# Designing a minibinder for a Gemmataceae protein

The target is a carboxypeptidase regulatory-like domain-containing protein from Gemmataceae.

Target sequence: MNKLAFSTAAVLALSCASCGDTNRIYPVSGRVTYHGAPAAGATVFFYRQGGDPVNEHSVMGIVREDGSFELVCGSLGTGAPPGEYDVAIEWKPVSGQSKGRPQHGPDKLKGRYADPKRPGFRVTIKPERNVLAPFEVGD

Starting binder sequence: QTVEELDEKMDEVFERLKKTDDKEEKLRLIDSMLQELYNFGDQSEEVFYMIYILMHAKEEVESQ

Predicted starting complex, target first:
């Protein structure tokens, strides 16, 4: 005597087709290391997959002396919207000035991580506080 | 408003910073320009580096 319970769940996939952006952002922190040392002064650029760089808020972080960074999302403040991101990294610390305006030096990574269309790193940002795995960069 | 116009404003901000001795006025100048860059919204590297430069300058002023 065996009963086959047949449950038909037509799960309507909830597609939230927003206009390419969400205004809700969540804290995101991470680290960048170069041969195990802090990549102080490096910059991380987060590009949302399927986004338009001209029409998206800037999502970036600046690596501190201890190797950590926190993301800022344009005028929205500290954090980033949830989603999939391609990550580019440049290491152009301030190395002088011109007319009183600080200037960048050349990229110490020689462009190896600088192309968002050929990313060395990809991350998922969740709708919660995010502590990312370290980005290890090299020669 | 274009990236080139923002770049010119960046030069003007740093010229004014050289002429300003008041810490709080320096911070207001930097923060005003940061807000303008944030409102521009472009994810170009040029805009990112303008923001970087201002954040660097702000940290230096705060340490005075």
């Amino acid at each position: 005597m065996n009963k086959l319970a047949f449950s038909t769940a037509a799960v309507l996939a909830l597609s939230c087709a927003s206009c390419g952006d969400t205004n809700r952002i969540y804290p995101v922190s991470g680290r960048v290391t170069y041969h195990g040392a802090p990549a102080a002064g490096a910059t991380v650029f987060f590009y949302r997959q399927g986004g338009d760089p001209v029409n998206e808020h800037s999502v970036m972080g600046i690596v501190r002396e201890d190797g950590s960074f926190e993301l800022v999302c344009g005028s929205l403040g500290t954090g980033a919207p949830p989603g999939e991101y391609d990550v580019a990294i440049e290491w152009k610390p301030v190395s002088g000035q011109s007319k009183g305006r600080p200037q960048h030096g050349p990229d110490k990574l020689k462009g190896r991580y600088a192309d968002p269309k050929r990313p060395g790193f990809r991350v998922t940002i969740k709708p919660e506080r995010n502590v990312l795995a370290p980005f290890e960069v090299g020669d | 408003q274009t990236v080139e116009e923002l770049d010119e404003k960046m030069d003007e901000v740093f010229e004014r910073l050289k002429k300003t001795d008041d810490k709080e006025e320096k911070l207001r100048l930097i923060d005003s320009m940061l807000q303008e860059l944030y409102n521009f919204g472009d994810q170009s590297e040029e805009v990112f580096y303008m923001i970087y430069i201002l954040m660097h300058a702000k940290e230096e002023v705060e340490s005075q």

All structures and outcomes here are computational predictions of the interface, not measurements.

## Variant 1

The starting design is the first incumbent, or best design so far. Its E15, in helix 1, grazes target K99. What does E to L at position 15 do?

Result: The replacement is predicted to be harmless, and the incumbent stays. Leucine also only grazes K99, suggesting that this peripheral position matters little.

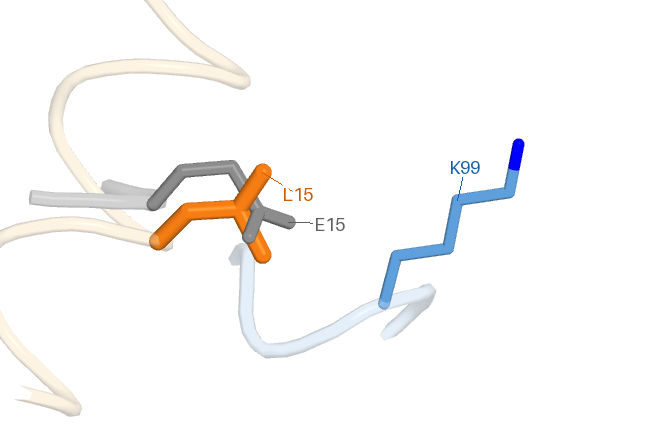
E to L at position 15 near target K99, with the old side chain gray, the new one orange and target residues blue. Only one of the repeated predictions is pictured each time, with dashes for its possible hydrogen bonds; the text follows the consensus of the predictions, so the two can differ.

## Variant 2

Binder F48, in helix 3, rests against target F45, S58 and M60. How does F to I at position 48 fare?

Result: It comes out ahead in the prediction and becomes the incumbent. Isoleucine only brushes S58, but the binder shifts, bringing its Y52 against target T43, F45 and M60. Removing the ring may let helix 3 settle better on these strands.

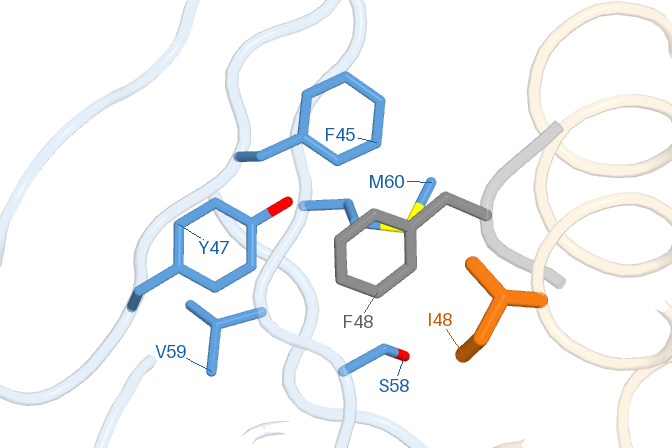
F to I at position 48, with target F45, S58 and M60.

## Variant 3

Binder F14, in helix 1, lies against target R101 and P102. What happens when F to Y at position 14 adds a hydroxyl?

Result: The variant underperforms in silico and is dropped. Tyrosine keeps the same partners, and binder D7 gains a salt bridge to target K99, so the contacts do not explain the setback.

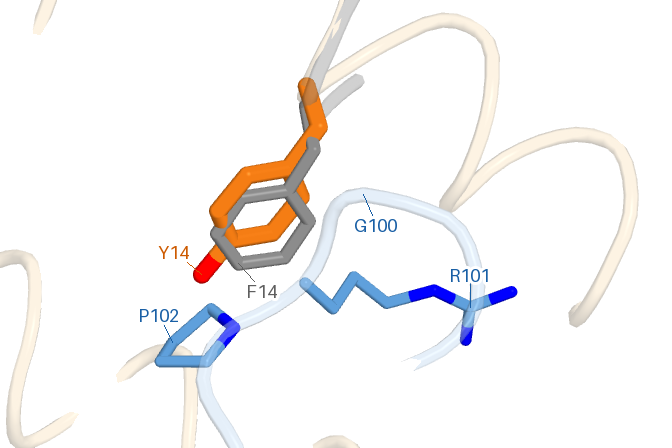
F to Y at position 14, with target G100, R101 and P102.

## Variant 4

Binder Y52, in helix 3, covers target T43, F45, M60 and H104. What is the effect of Y to V at position 52?

Result: The replacement is predicted to stabilize the complex and is carried forward. Valine retains T43 and F45, while binder F14 and H56 reach target G100 and G41, respectively. A compact side chain probably lets neighboring residues approach the target.

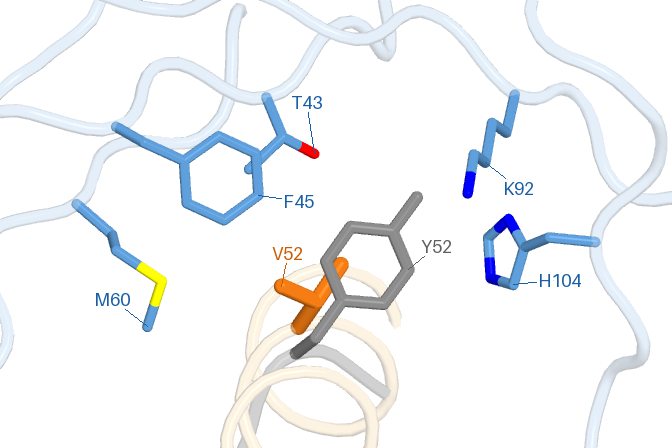
Y to V at position 52, with target T43, F45, M60 and H104.

## Variant 5

Binder V52 now sits against target T43 and F45. How does the longer side chain from V to L at position 52 compare?

Result: Leucine comes out behind in the prediction, so valine stays. It touches the same residues, but binder F14 loses target G100. Like tyrosine, leucine may be too bulky for a close fit.

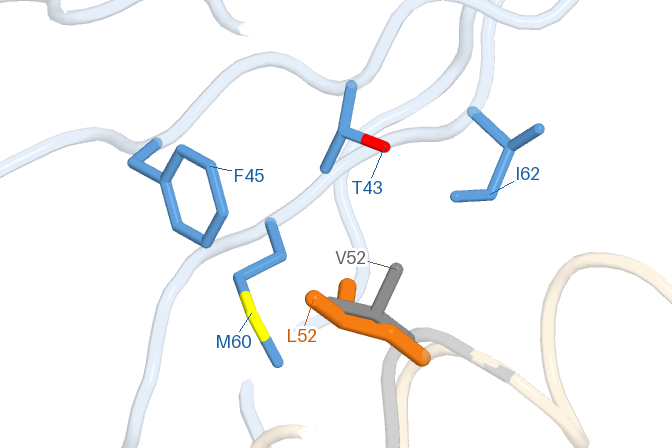
V to L at position 52, with target T43 and F45.

## Variant 6

Binder D11 forms a salt bridge with target R101. Binder I48 brushes target F45, S58 and M60, Y49 brushes target H104, and M55 lies against target M60, I62 and V72. What follows from D to N at position 11, I to V at 48, Y to R at 49 and M to S at 55?

Result: The set is predicted to be very harmful and is discarded. N11 lacks the salt bridge, V48 only grazes F45, and S55 retains just I62. R49 pairs with target E90 but nears the positive target K92. Lost charge pairing and hydrophobic cover are plausible causes, though neither is isolated.

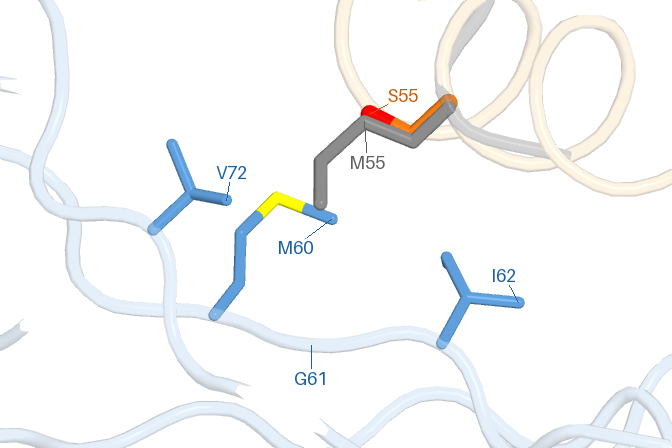
M to S at position 55, with target M60, I62 and V72.

## Variant 7

Binder D7 holds target R101 through a salt bridge and a backbone hydrogen bond, while N39 grazes target S75. Binder I51 touches target M60, and E59 touches target I62 and pairs with target R64. How do D to Y at position 7, N to Q at 39, I to V at 51 and E to P at 59 fare together?

Result: They fall far behind in the prediction and are dropped. No reliable binding arrangement emerges. Tyrosine cannot form the salt bridge and proline may distort helix 3, but the cause remains uncertain.

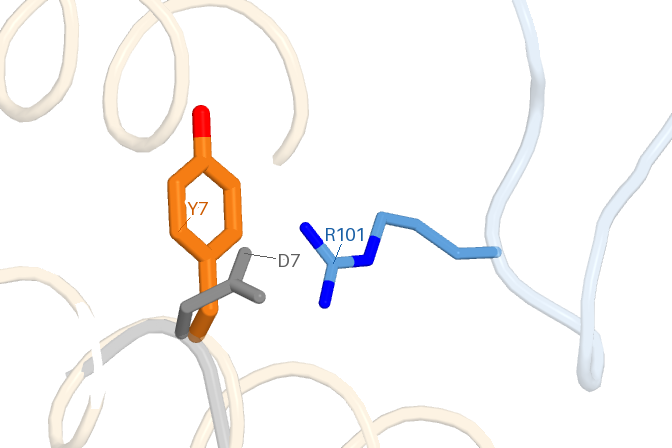
D to Y at position 7, overlaid on the incumbent's pose, with target R101.

## Variant 8

Binder E15 grazes target K99, Y38 in helix 2 rests on target G74 and S75, and I51 touches target M60. Binder H56 meets target G41, I62 and H104 and hydrogen-bonds to target T43. What comes of E to R at position 15, Y to S at 38, I to T at 51 and H to V at 56?

Result: The incumbent outperforms this variant in silico and stays. R15 finds no lasting partner, S38 barely reaches the target, T51 still meets M60, and V56 keeps only I62. Thinner packing may be responsible.

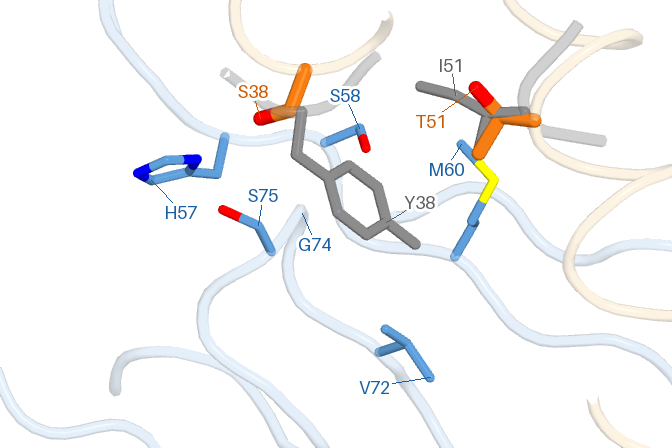
Y to S at position 38 and I to T at 51, with target M60, G74 and S75.

## Variant 9

Binder D7 and I53 both contact target R101, E15 grazes target K99, and V52 meets target T43 and F45. What happens with D to E at position 7, E to K at 15, V to G at 52 and I to V at 53?

Result: The combination is predicted to destabilize the complex severely and is set aside. The binder cannot be placed with confidence. Glycine removes a packing side chain and tends to weaken helices, making it a suspect, though the other replacements may contribute.

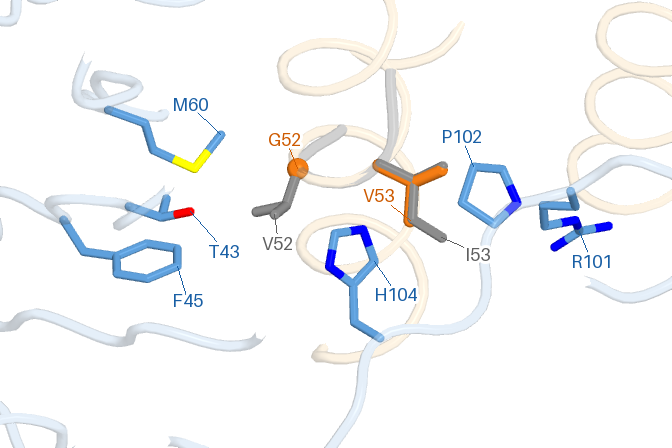
V to G at position 52 and I to V at 53, overlaid on the incumbent's pose, with target T43, F45 and R101.

## Variant 10

With valine at binder position 52, F14 lies against target G100, R101 and P102. How does F to Y at position 14 behave in this setting?

Result: This time it is predicted to be harmless, and the incumbent is unchanged. Tyrosine keeps R101 and P102 but not G100, while binder I53 gains P102. The hydroxyl's effect may depend on the surrounding design.

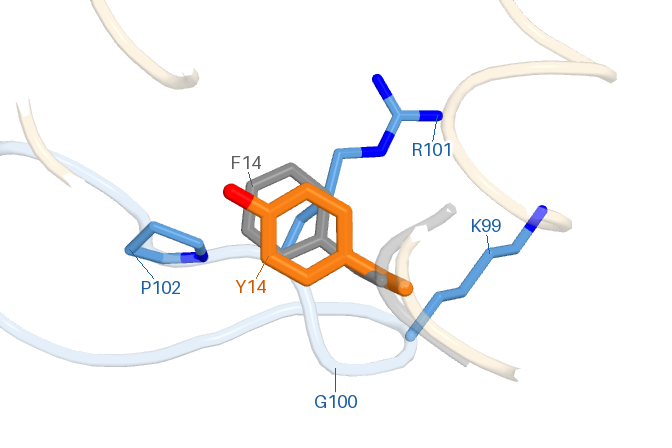
F to Y at position 14, with target K99, G100, R101 and P102.

## Variant 11

Binder Y38 rests on target G74 and S75. What does the larger ring from Y to W at position 38 do?

Result: The two designs are about level in the prediction, so tyrosine stays. Tryptophan also reaches target V72. The site seems to have room for it, but an added contact need not bring a gain.

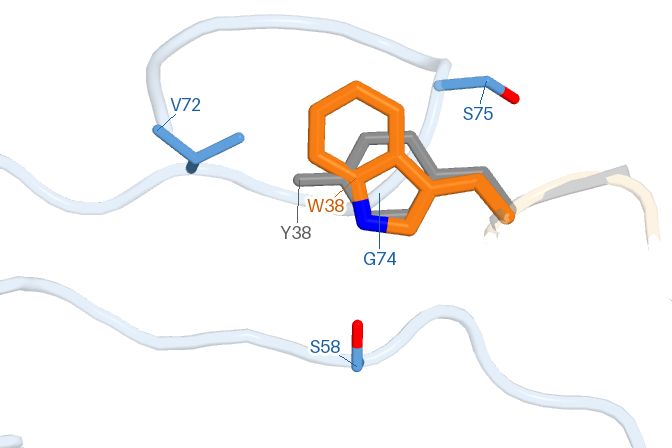
Y to W at position 38, with target V72, G74 and S75.

## Variant 12

Binder H56, in helix 3, touches target G41, I62 and H104 and hydrogen-bonds to target T43. How does H to Q at position 56 compare?

Result: It makes little difference in silico and is not adopted. Glutamine keeps I62 and hydrogen-bonds to H104 instead. Binder Y49 gains a hydrogen bond to target E90, while V52 loses T43, so gains and losses may cancel.

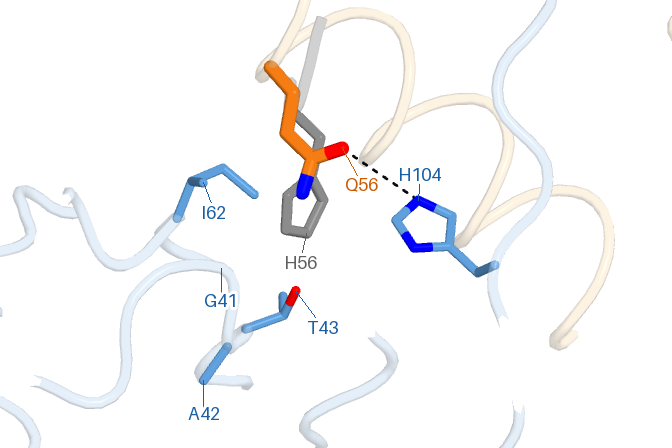
H to Q at position 56, with target G41, T43, I62 and H104.

## Variant 13

Binder I48 only brushes target F45, S58 and M60. What happens when I to E at position 48 introduces a charge?

Result: The variant underperforms badly in silico and is rejected. Glutamate grazes target F45 and Y47, and binder H56 loses target T43 and H104. An unpaired charge beside hydrophobic residues is probably costly, even where contact is light.

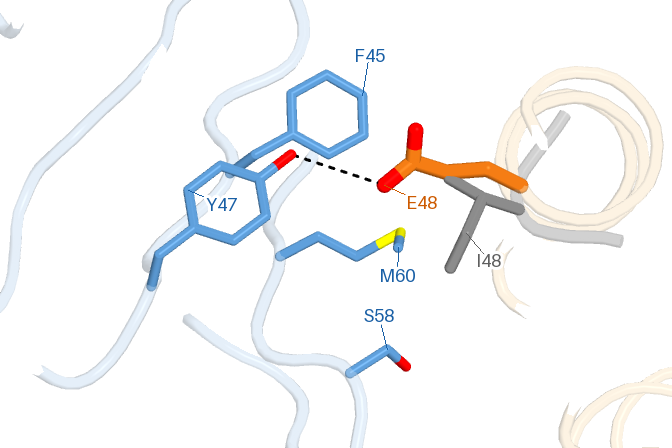
I to E at position 48, with target F45, Y47, S58 and M60.

## Variant 14

Binder M55, in helix 3, lies against the hydrophobic target residues M60, I62 and V72. What is the effect of M to Y at position 55?

Result: Tyrosine is predicted to be very harmful, so methionine stays. The ring keeps those partners, but binder V52 loses target T43, and H56 loses both T43 and target H104. A rigid ring may displace the helix where flexible methionine fits.

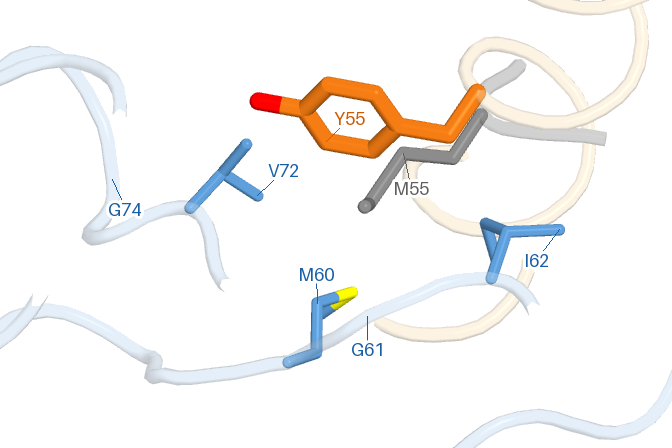
M to Y at position 55, with target M60, I62 and V72.

## Variant 15

Binder D11 and I53 contact target R101, Q43 in a loop grazes target S58, and M55 covers target M60, I62 and V72. What follows from D to H at position 11, Q to A at 43, I to V at 53 and M to K at 55?

Result: The variant comes out far behind in the prediction and is dropped. No dependable pose is found. Losing the D11 salt bridge and putting lysine on a hydrophobic patch could both contribute.

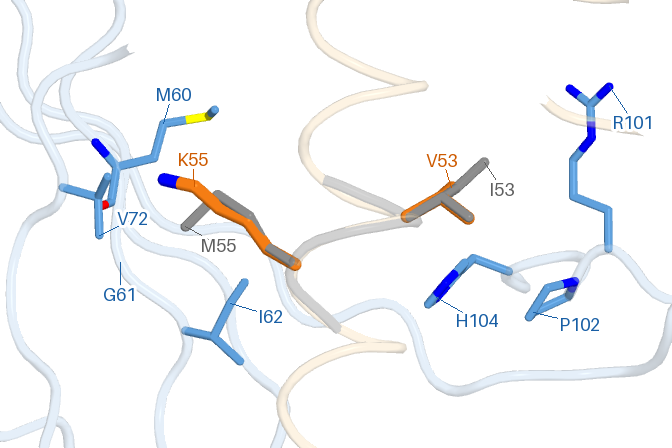
M to K at position 55 and I to V at 53, overlaid on the incumbent's pose, with target M60, I62, V72 and R101.

## Variant 16

Binder F14 meets target G100, R101 and P102, Y38 meets target G74 and S75, and I53 touches R101. Binder E59 touches target I62 and pairs with target R64. How do F to Y at position 14, Y to W at 38, I to D at 53 and E to V at 59 fare together?

Result: This variant outperforms the incumbent in silico and replaces it. Y14 keeps its partners, W38 adds target V72, and V59 keeps I62 without the salt bridge. D53 hydrogen-bonds to target H104, and binder Y49 to target E90. Neither aromatic replacement helps alone, so the gain may come from position 53, position 59 or the combination.

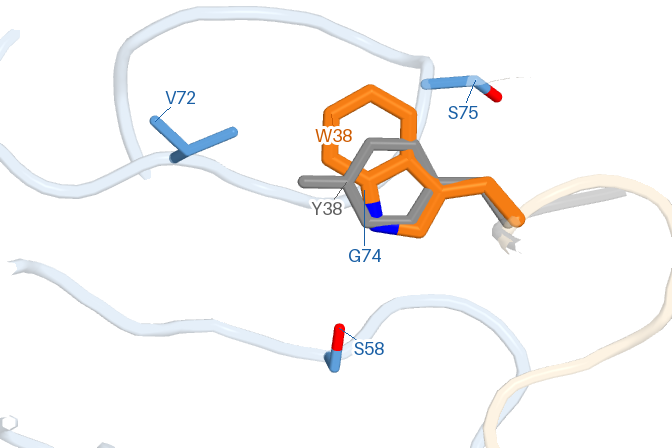
Y to W at position 38, with target S58, V72, G74 and S75.

## Variant 17

Binder Y14 rests on target G100, R101 and P102. Binder D42, Y49 and D53 hydrogen-bond to target S58, E90 and H104, respectively. What comes of Y to E at position 14, D to V at 42, Y to R at 49 and D to R at 53?

Result: The set is predicted to destabilize the complex and is not kept. E14 barely reaches R101, and V42 trades its hydrogen bonds for contact with target H57. R49 pairs with E90 but nears target K92, while R53 approaches R101. Lost packing and repulsion between positive charges may share the blame.

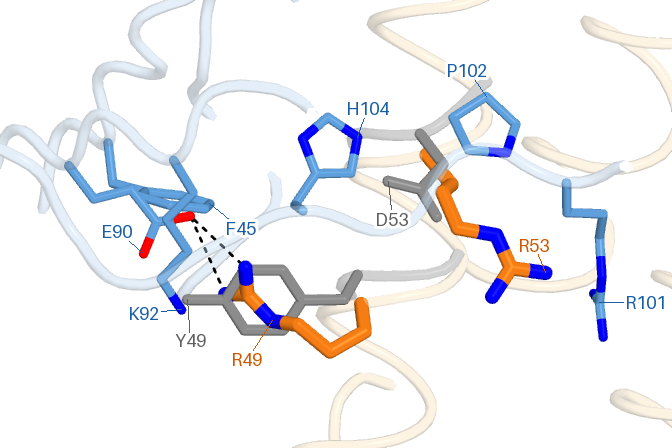
Y to R at position 49 and D to R at 53, with target E90, K92, R101 and H104.

## The final design

Variant 16 is the best overall, far ahead of the start in the prediction and with a confidently modelled interface. It carries I48 and V52 from earlier variants, plus Y14, W38, D53 and V59.

Final binder sequence: QTVEELDEKMDEVYERLKKTDDKEEKLRLIDSMLQELWNFGDQSEEVIYMIVDLMHAKVEVESQ

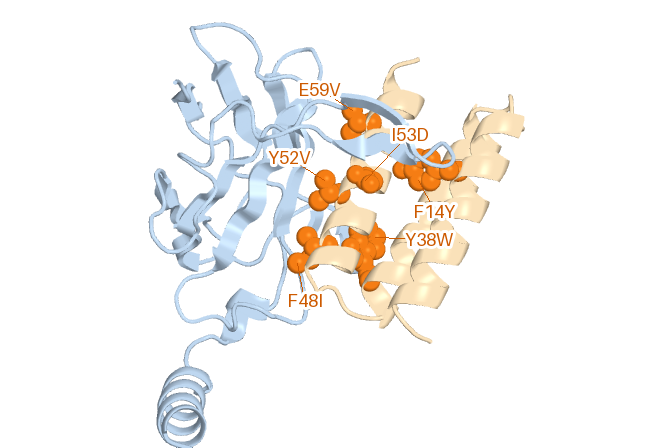
The final complex, with the target pale blue, the binder pale orange and side chains that differ from the start as orange spheres.

## What the target wants

The predictions favor a close hydrophobic fit between helix 3 and the target's strands. That means compact valine at binder position 52 against target T43 and F45, flexible methionine at 55 against target M60, I62 and V72, and isoleucine at 48. Binder I51 and V59 extend this surface.

Around it, the favored design places acidic D7 and D11 by target R101, an aromatic at 14 against target G100 to P102, and another at 38 by target G74 and S75. Binder D42, Y49 and D53 hydrogen-bond to target S58, E90 and H104, and position 56 accepts histidine or glutamine. Evidence for the acidic and hydrogen-bonding residues at 7, 11, 42, 49 and 53 comes only from combined replacements.

The predictions most clearly disfavor glutamate at 48, tyrosine at 55, and leucine or tyrosine at 52. More tentatively, they argue against glycine or proline in helix 3 and positive charges near target K92 and R101.